# Side-chain replacements in a minibinder against a DUF4259 protein

The target is a DUF4259 domain-containing protein from Janthinobacterium.

Target sequence: MATWALDAFGNDYAMDWAQDLHEYKTLELVETTLDNVIDSTEAELQAPFAAEALAALDVIARLQGRPGAPDAATAEVDEWVAACRKKVTPQILDKARLAFERILSDASELRQLWQESEHGDEWQAEVAALRLRVLGAQSTPAA

Starting binder sequence: NPEVDALIRRIREFIEELAAEFGEEFAAQRRHWEWIFAHIQRVYDRSDPDDEEDTRNAREQSRRLLRFMAYTRERQRERRRERAQQ

Predicted structure:
Amino acid sequence: MATWALDAFGNDYAMDWAQDLHEYKTLELVETTLDNVIDSTEAELQAPFAAEALAALDVIARLQGRPGAPDAATAEVDEWVAACRKKVTPQILDKARLAFERILSDASELRQLWQESEHGDEWQAEVAALRLRVLGAQSTPAA
Amino acid sequence: NPEVDALIRRIREFIEELAAEFGEEFAAQRRHWEWIFAHIQRVYDRSDPDDEEDTRNAREQSRRLLRFMAYTRERQRERRRERAQQ
């Protein structure tokens, strides 16, 4: 079973994803990663998809000037963000909102795994804090 | 590109292997993988052979999908073992 930590890059899937990010000069990997999560509405969302999506969401927060606490483990991501000339668009933020909904849903394997542990509330708080950094305090209301 | 061709062939094979092992219980999950795989194929089929960016994208997405499918196989085998112990 994969090892999971509370922060967005505290797993092998997110760290592998971060290595691949350096192959891109655009937000294509970020957008595709979110698309894979959003379009899985009939299936259980498997934990590796959610893990990569949380990494992508953390990159979006950093691009908007709202990074989390400094961590040596995110050095490569920080370098990429500092070099990135692309801006976060409203379309990307709409994908981010939908991705958070899927990751936090009852059909999310990653959520289920954390809920089975004694750290489920901590994980939800970490994701909620990330959501605030990505979308801000005033989320677009659901239609 | 022979490397990407091999990865795409392996994805197709692996989807069939998982379908055979898990049957209709995973039909929705198979559709999700096939949706992702179709996107990879469309990008790769449209790519210029000399365009390193599209080839790299196809390679990396193929490799990640294979890794996720391997995760699923192990996870579902684990769930079966847990049920057998109850």
């Amino acid at each position: 079973m994969a090892t999971w930590a509370l922060d967005a890059f505290g797993n092998d899937y997110a760290m592998d994803w971060a290595q691949d990010l350096h192959e891109y000069k655009t937000l294509e990997l970020v957008e595709t990663t979110l698309d894979n999560v959003i379009d899985s509405t009939e299936a259980e969302l498997q934990a590796p998809f959610a893990a990569e999506a949380l990494a992508a969401l953390d990159v979006i927060a950093r691009l908007q000037g709202r990074p989390g606490a400094p961590d040596a483990a995110t050095a490569e991501v920080d370098e990429w963000v500092a070099a990135c000339r692309k801006k976060v668009t409203p379309q990307i933020l709409d994908k981010a909102r939908l991705a958070f909904e899927r990751i936090l849903s009852d059909a999310s394997e990653l959520r289920q795994l954390w809920q089975e542990s004694e750290h489920g509330d901590e994980w939800q708080a970490e994701v909620a804090a990330l959501r605030l950094r990505v979308l801000g305090a005033q989320s677009t209301p659901a239609a | 590109n022979p490397e990407v061709d091999a990865l795409i062939r392996r994805i197709r094979e692996f989807i069939e292997e998982l379908a055979a092992e898990f049957g209709e219980e995973f039909a929705a999950q198979r559709r999700h993988w096939e949706w992702i795989f179709a996107h990879i194929q469309r990008v790769y089929d449209r790519s210029d052979p000399d365009d390193e960016e599209d080839t790299r994208n196809a390679r990396e997405q193929s490799r990640r999908l294979l890794r996720f499918m391997a995760y699923t196989r192990e996870r579902q085998r684990e769930r079966r073992r847990e049920r057998a112990q109850q």

All structures and binding effects described here are predicted by computation, not measured.

## Helix 3 and the target's acidic side chains

What happens when the first round changes the binder's arginine 75 to methionine? Arg75, on helix 3, forms a salt bridge with the target's Glu109.

The replacement is predicted to be very harmful, and the starting design remains the current lead. No reliable bound arrangement emerges. Methionine is long and flexible but uncharged, so the missing attraction to Glu109 is a likely cause.

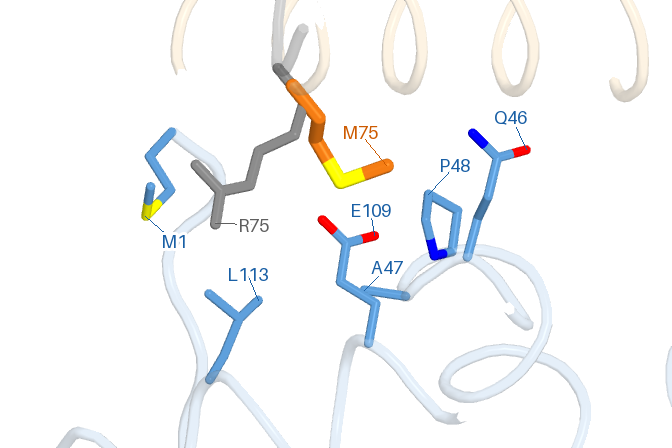
Arginine 75 to methionine, overlaid on the earlier pose, with the old side chain gray, the new one orange and target residues, including Pro48 and Glu109, blue. The close-ups each come from a single predicted structure, whose polar contacts are dashed; the description keeps to bonds found in a majority of the models.

How does the binder respond to changing asparagine 57 to proline? Asn57, early in helix 3, rests against the target's Tyr24 and hydrogen bonds to it and to Glu28.

The change is predicted to be harmless but no real gain, and is not kept. Proline only grazes Tyr24, and the binder's Arg63 loses its salt bridge to the target's Asp20. These contacts apparently contribute little here.

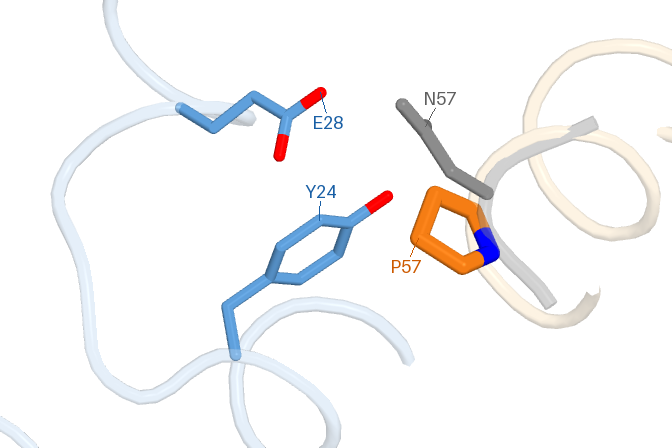
Asparagine 57 to proline, beside the target's Tyr24 and Glu28.

What comes of changing threonine 72 to glutamine? Further along helix 3, Thr72 hydrogen bonds to Gln46 in a target loop.

This is predicted to be severely harmful, so threonine stays. The variant cannot be placed on the target with confidence. Glutamine can also hydrogen bond, but its longer, flexible side chain may position the polar group poorly.

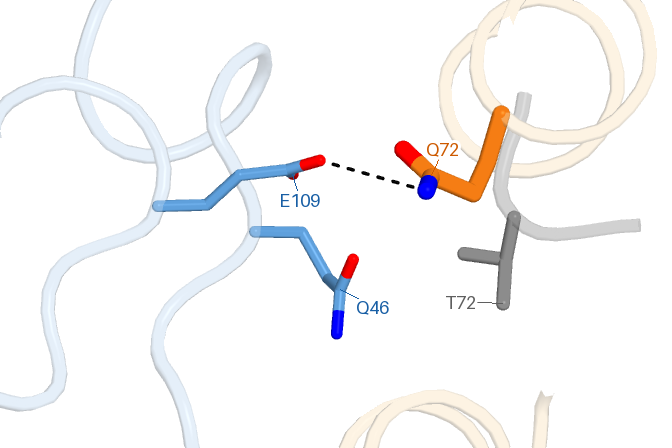
Threonine 72 to glutamine, with the target's Gln46 and Glu109.

What does changing phenylalanine 68 to histidine do? The Phe68 ring on helix 3 sits against the target's Tyr13, Pro48, Phe49 and Glu52.

Histidine is predicted to be helpful, and this variant becomes the current lead. His68 still touches Pro48 and Phe49 and now hydrogen bonds to Glu52. Elsewhere, binder Arg59 gains a salt bridge to target Glu23, while binder Arg64 loses its bridge to Glu52. A compact polar ring probably suits a spot where nonpolar surface meets a carboxylate.

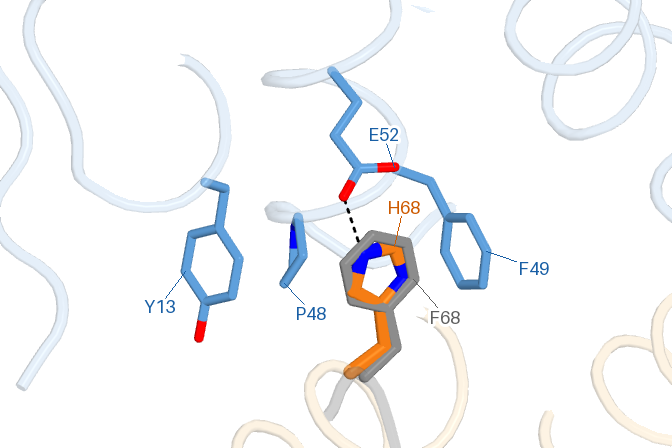
Phenylalanine 68 to histidine, among the target's Tyr13, Pro48, Phe49 and Glu52.

What about changing the neighboring arginine 67 to histidine? Arg67 lies against the target's Tyr13 and forms a salt bridge with its Asp16.

The predicted effect is very harmful, and Arg67 is retained. His67 hardly reaches Tyr13 and makes no bridge to Asp16. The binder's Arg56 and Arg59 also lose polar contacts with the target's Glu23, although its Arg64 and His68 gain contacts with Glu52. Histidine, shorter and mostly neutral, likely lacks the necessary reach and charge.

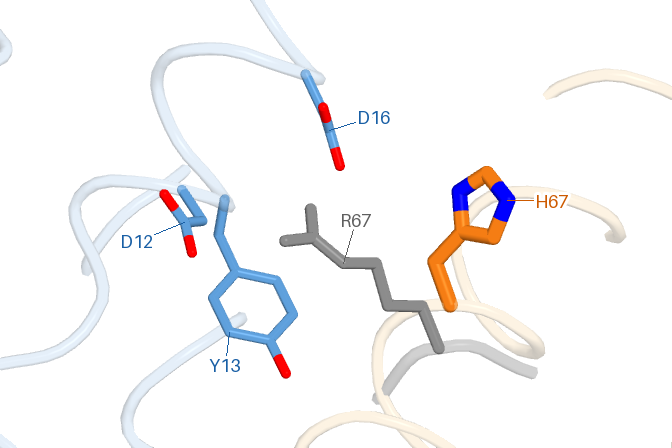
Arginine 67 to histidine, near the target's Asp12, Tyr13 and Asp16.

## Around the target's Pro48, Phe49 and Glu52

On helix 2, what follows from changing histidine 32 to leucine? His32 hydrogen bonds to the backbone of the target's Asn36 and nestles against its Ser40 and Phe49.

Leucine is predicted to be highly harmful and is dropped. No convincing complex is obtained. Leucine offers nonpolar surface but no side-chain hydrogen bond, which suggests that the backbone contact or the flat ring helps to seat this helix.

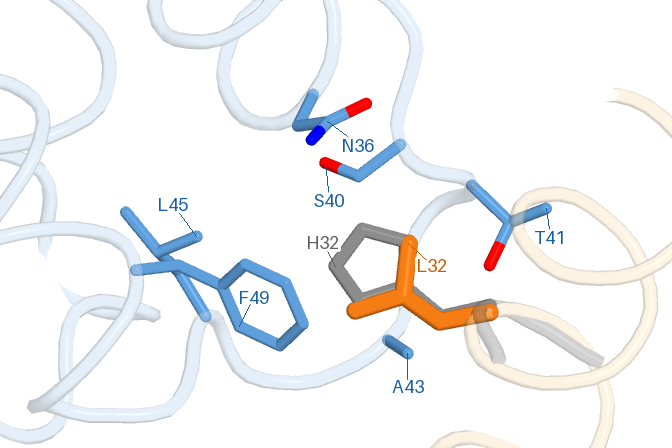
Histidine 32 to leucine, overlaid on the earlier pose near the target's Asn36, Ser40 and Phe49.

Back on helix 3, how does histidine 68 to tryptophan fare? His68 touches the target's Pro48 and Phe49 and hydrogen bonds to its Glu52.

This replacement is predicted to be very harmful, leaving the current lead unchanged. The binder's position becomes uncertain. Since both phenylalanine and histidine fit here, the fused rings of tryptophan may simply be too large.

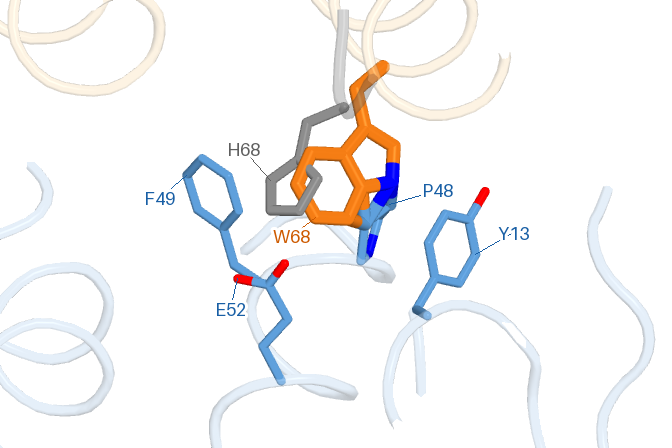
Histidine 68 to tryptophan, among the target's Tyr13, Pro48, Phe49 and Glu52.

What is the effect of changing arginine 64 to methionine? In the current lead, this helix 3 arginine forms a salt bridge with the target's Asp20.

Methionine is predicted to be strongly harmful and is not carried forward. There is no dependable complex to inspect, but a neutral side chain would plausibly leave this acidic patch short of a countercharge.

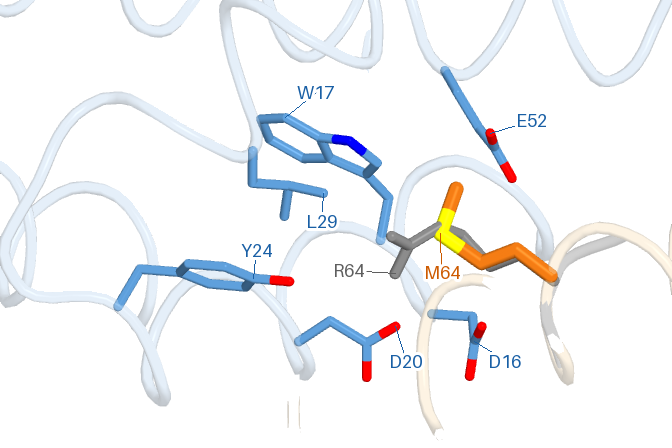
Arginine 64 to methionine, overlaid on the earlier pose near the target's Asp16, Trp17, Asp20 and Glu52.

What if a round changes tyrosine 71 to phenylalanine? Tyr71, on helix 3, leans on the target's Pro48 and Glu109 and hydrogen bonds to the latter.

The change is predicted to be very harmful, so tyrosine stays. The variant finds no well-defined place on the target. Only the hydroxyl has been removed, which points to its bond with Glu109 as important.

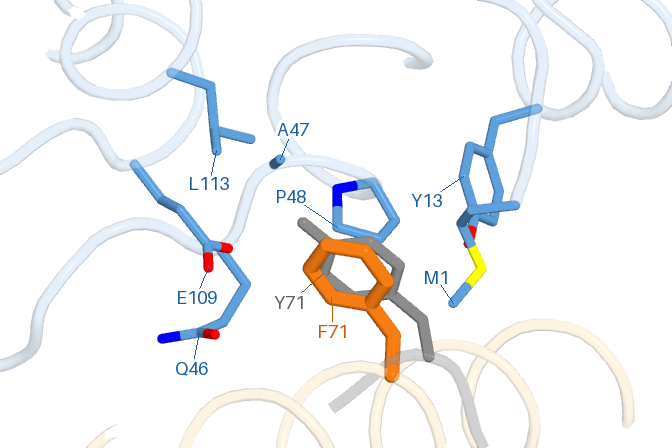
Tyrosine 71 to phenylalanine, with the target's Tyr13, Pro48 and Glu109.

One residue along, what does threonine 72 to tyrosine bring? Thr72 still hydrogen bonds to the target's Gln46.

Predicted to be helpful, Tyr72 joins His68 in the current lead. It lies against Gln46 without the hydrogen bond. The target's Glu23 loses its salt bridge to binder Arg59, but also its close approach to the like-charged binder Glu60. A broad, rigid ring may cover the loop in a way glutamine cannot, though the contacts do not settle the reason.

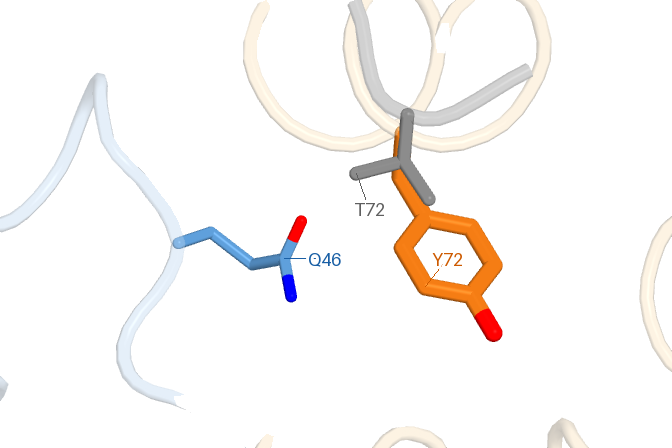
Threonine 72 to tyrosine, beside the target's Gln46.

## Helix 2 and the target helix bearing Asn36

What results from changing histidine 39 to arginine? His39, on helix 2, has no consistent contact with the target.

Arginine is predicted to be helpful and enters the current lead. It reaches the target's Thr32 and hydrogen bonds to its Asn36, while binder Arg64 gains contact with target Trp17. The longer side chain probably spans a gap, and its charge may suit the acidic surroundings.

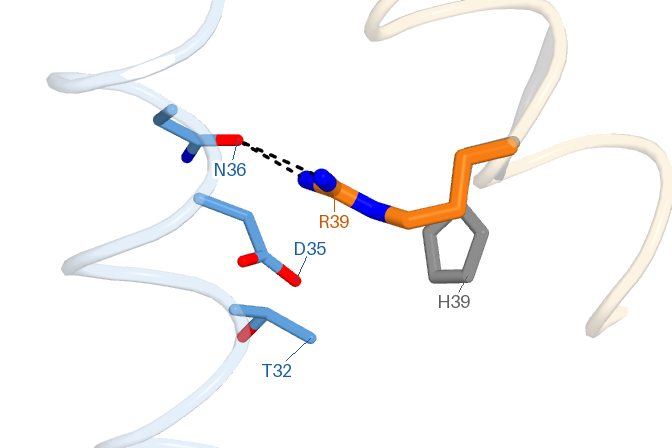
Histidine 39 to arginine, near the target's Thr32, Asp35 and Asn36.

How do isoleucine 36 to leucine and histidine 68 to tyrosine fare together? Ile36, on helix 2, touches the target's Asn36 and Phe49. His68 meets the target's Pro48, Phe49 and Glu52, hydrogen bonding to the glutamate.

The pair is predicted to be very harmful, and neither is kept. Both new residues preserve the old contacts, and only the binder's Trp33 loses touch with Phe49, so the contacts explain little. Crowding is possible, but neither replacement can be singled out.

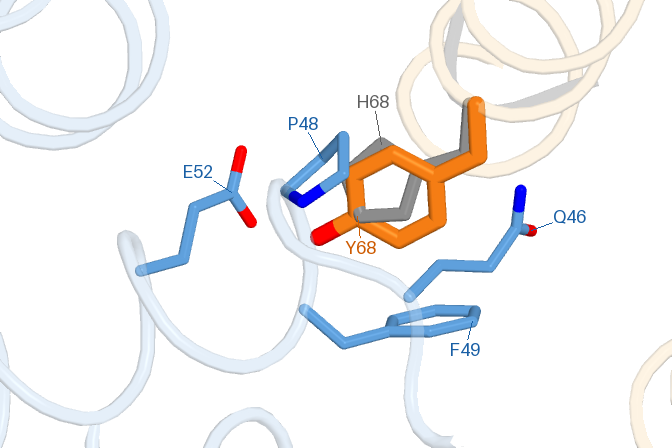
Histidine 68 to tyrosine, with the target's Gln46, Pro48, Phe49 and Glu52.

## The charged face of helix 3 and its surroundings

What happens on combining glutamine 61 to arginine with arginine 64 to alanine? Gln61 just brushes the target's Glu28. Arg64 now rests against the target's Trp17 and Glu52 and forms salt bridges with its Asp20 and Glu52.

Together they are predicted to be severely harmful and are discarded. No trustworthy binding arrangement appears. Net charge is unchanged, so its placement probably matters. Losing Arg64 would fit the earlier methionine result, but this round does not separate the replacements.

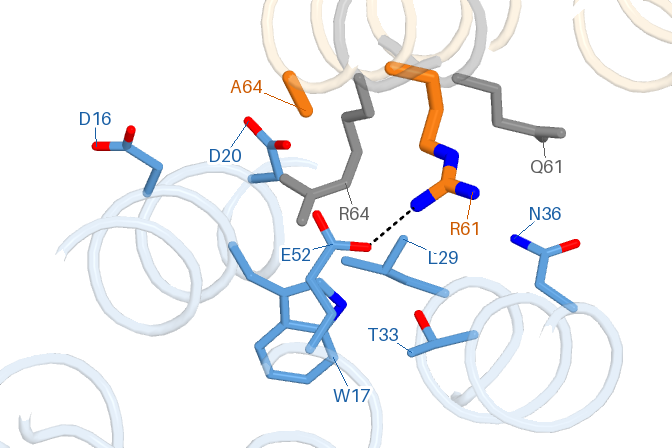
Glutamine 61 to arginine and arginine 64 to alanine, near the target's Trp17, Asp20 and Glu52.

What does changing glutamate 60 to isoleucine do? The binder's Glu60 presses against the target's Asp20 and Glu23, bringing negative charges close together.

Isoleucine is predicted to be harmless, with no clear advantage, so the current lead stands. Ile60 touches the target's Asp20, Glu23 and Tyr24. Binder Gln61 gains a hydrogen bond to target Thr32 and binder Arg67 settles against target Asp16, while binder Ala28 leaves target Glu42. Relief from repulsion may be offset by the cost of covering carboxylates with a nonpolar group.

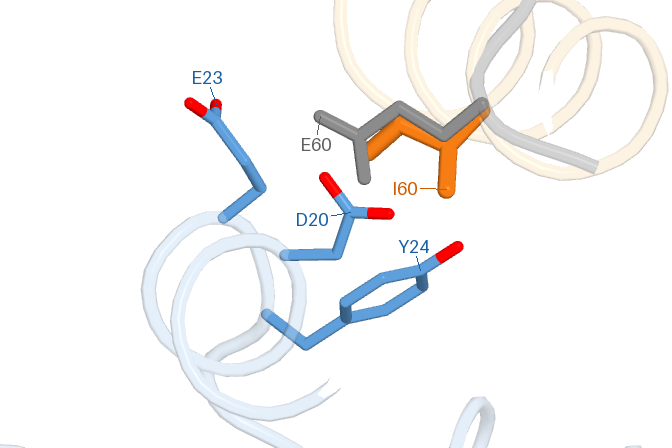
Glutamate 60 to isoleucine, beside the target's Asp20, Glu23 and Tyr24.

How does the binder take a change of arginine 75 to glutamate? Arg75 still makes its salt bridge to the target's Glu109.

Reversing the charge is predicted to be very harmful, and arginine remains. As with methionine, the complex cannot be modelled reliably. Both results suggest a need for positive charge here, and glutamate probably adds repulsion.

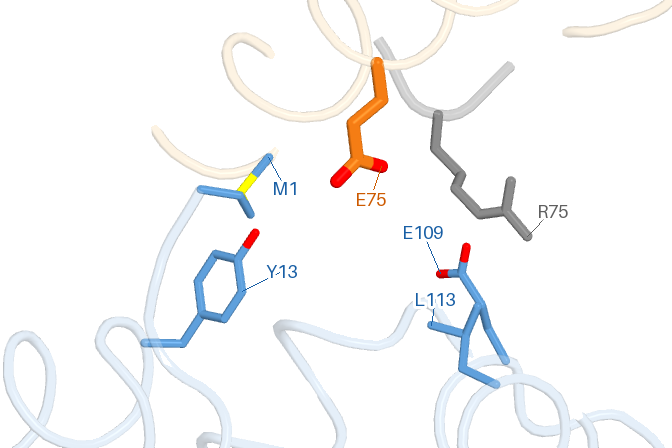
Arginine 75 to glutamate, with the target's Tyr13, Glu109 and Leu113.

What about changing glutamine 61 to lysine? The binder's Gln61 makes only glancing contact with the target's Glu28.

Lysine is predicted to be harmful and is set aside. It does form a salt bridge with Glu28, which also no longer sits close to the binder's like-charged Glu53. However, binder Arg56 loses its hydrogen bond to the backbone of target Glu23, and binder Arg64 comes off target Trp17. Those losses may outweigh the new bridge.

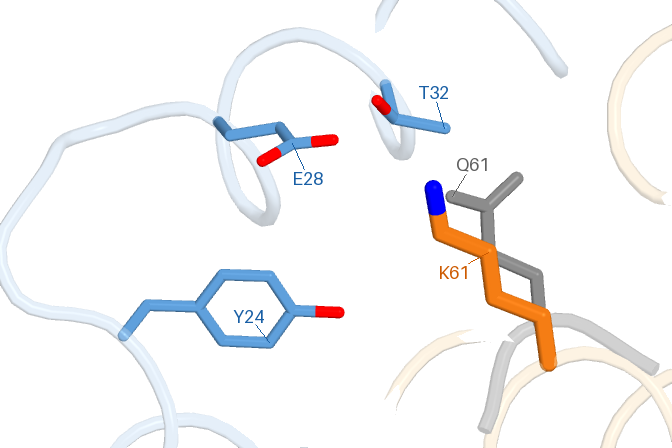
Glutamine 61 to lysine, near the target's Tyr24, Glu28 and Thr32.

What comes of pairing tryptophan 33 to phenylalanine with glutamate 60 to isoleucine? Trp33, on helix 2, lies against the target's Phe49, while Glu60 abuts the target's Asp20 and Glu23.

The combination is predicted to be helpful, and both are kept. Phe33 maintains contact with Phe49, and Ile60 again meets Asp20, Glu23 and Tyr24. The binder's Gln61, Arg67 and Tyr71 gain contacts with the target's Thr32, Asp16 and Gln46, respectively. Binder Tyr72 leaves Gln46, and His68 keeps its hydrogen bond to Glu52 but no longer presses against it. Because Ile60 alone makes little difference to the same lead, Phe33 appears to matter, either by itself or with Ile60. Its smaller ring may let the helices settle more comfortably.

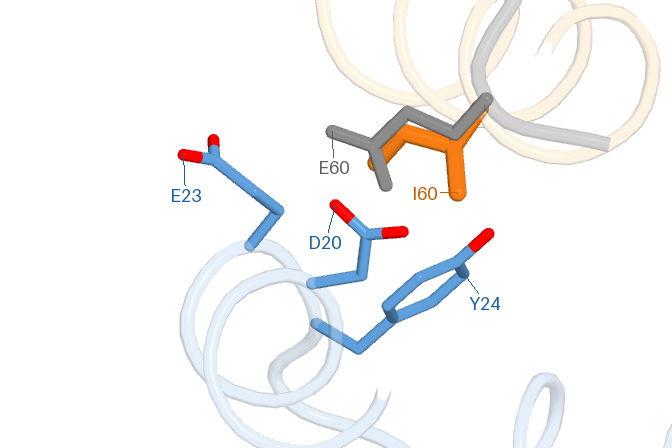
Glutamate 60 to isoleucine in the paired variant, with the target's Asp20, Glu23 and Tyr24.

## The whole interface

The best design overall carries Phe33, Arg39, Ile60, His68 and Tyr72. It is predicted to be far better than the start, and its interface is modelled with confidence.

Final binder sequence: NPEVDALIRRIREFIEELAAEFGEEFAAQRRHFEWIFARIQRVYDRSDPDDEEDTRNARIQSRRLLRHMAYYRERQRERRRERAQQ

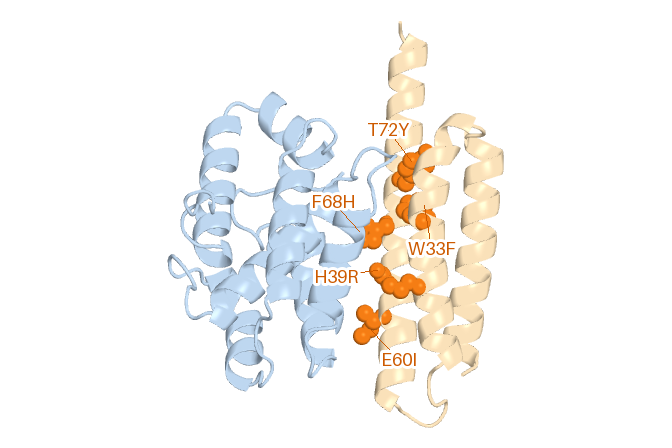
The final complex, with the target pale blue, the binder pale orange and side chains that differ from the start as orange spheres.

The predictions favor long, positive side chains at particular places along binder helix 3: Arg64 toward the target's Asp20 and Glu52, Arg67 toward its Asp16, and Arg75 toward its Glu109. Around the target's Pro48 and Phe49, they favor rings that also hydrogen bond, namely the binder's His32, His68 and Tyr71.

On helix 2, they favor arginine at 39, reaching the target's Thr32 and Asn36, and phenylalanine at 33, at least alongside Ile60. Tyrosine is preferred at binder position 72, although its contact with the target's Gln46 does not persist in the final model. Binder positions 57 and 60 look more tolerant.

On the binder, the predictions argue against replacing the arginines at 64, 67 and 75, removing the hydroxyl at 71, or pairing Leu36 with Tyr68. They also disfavor leucine at 32, tryptophan at 68, glutamine at 72 and, despite its added salt bridge, lysine at 61.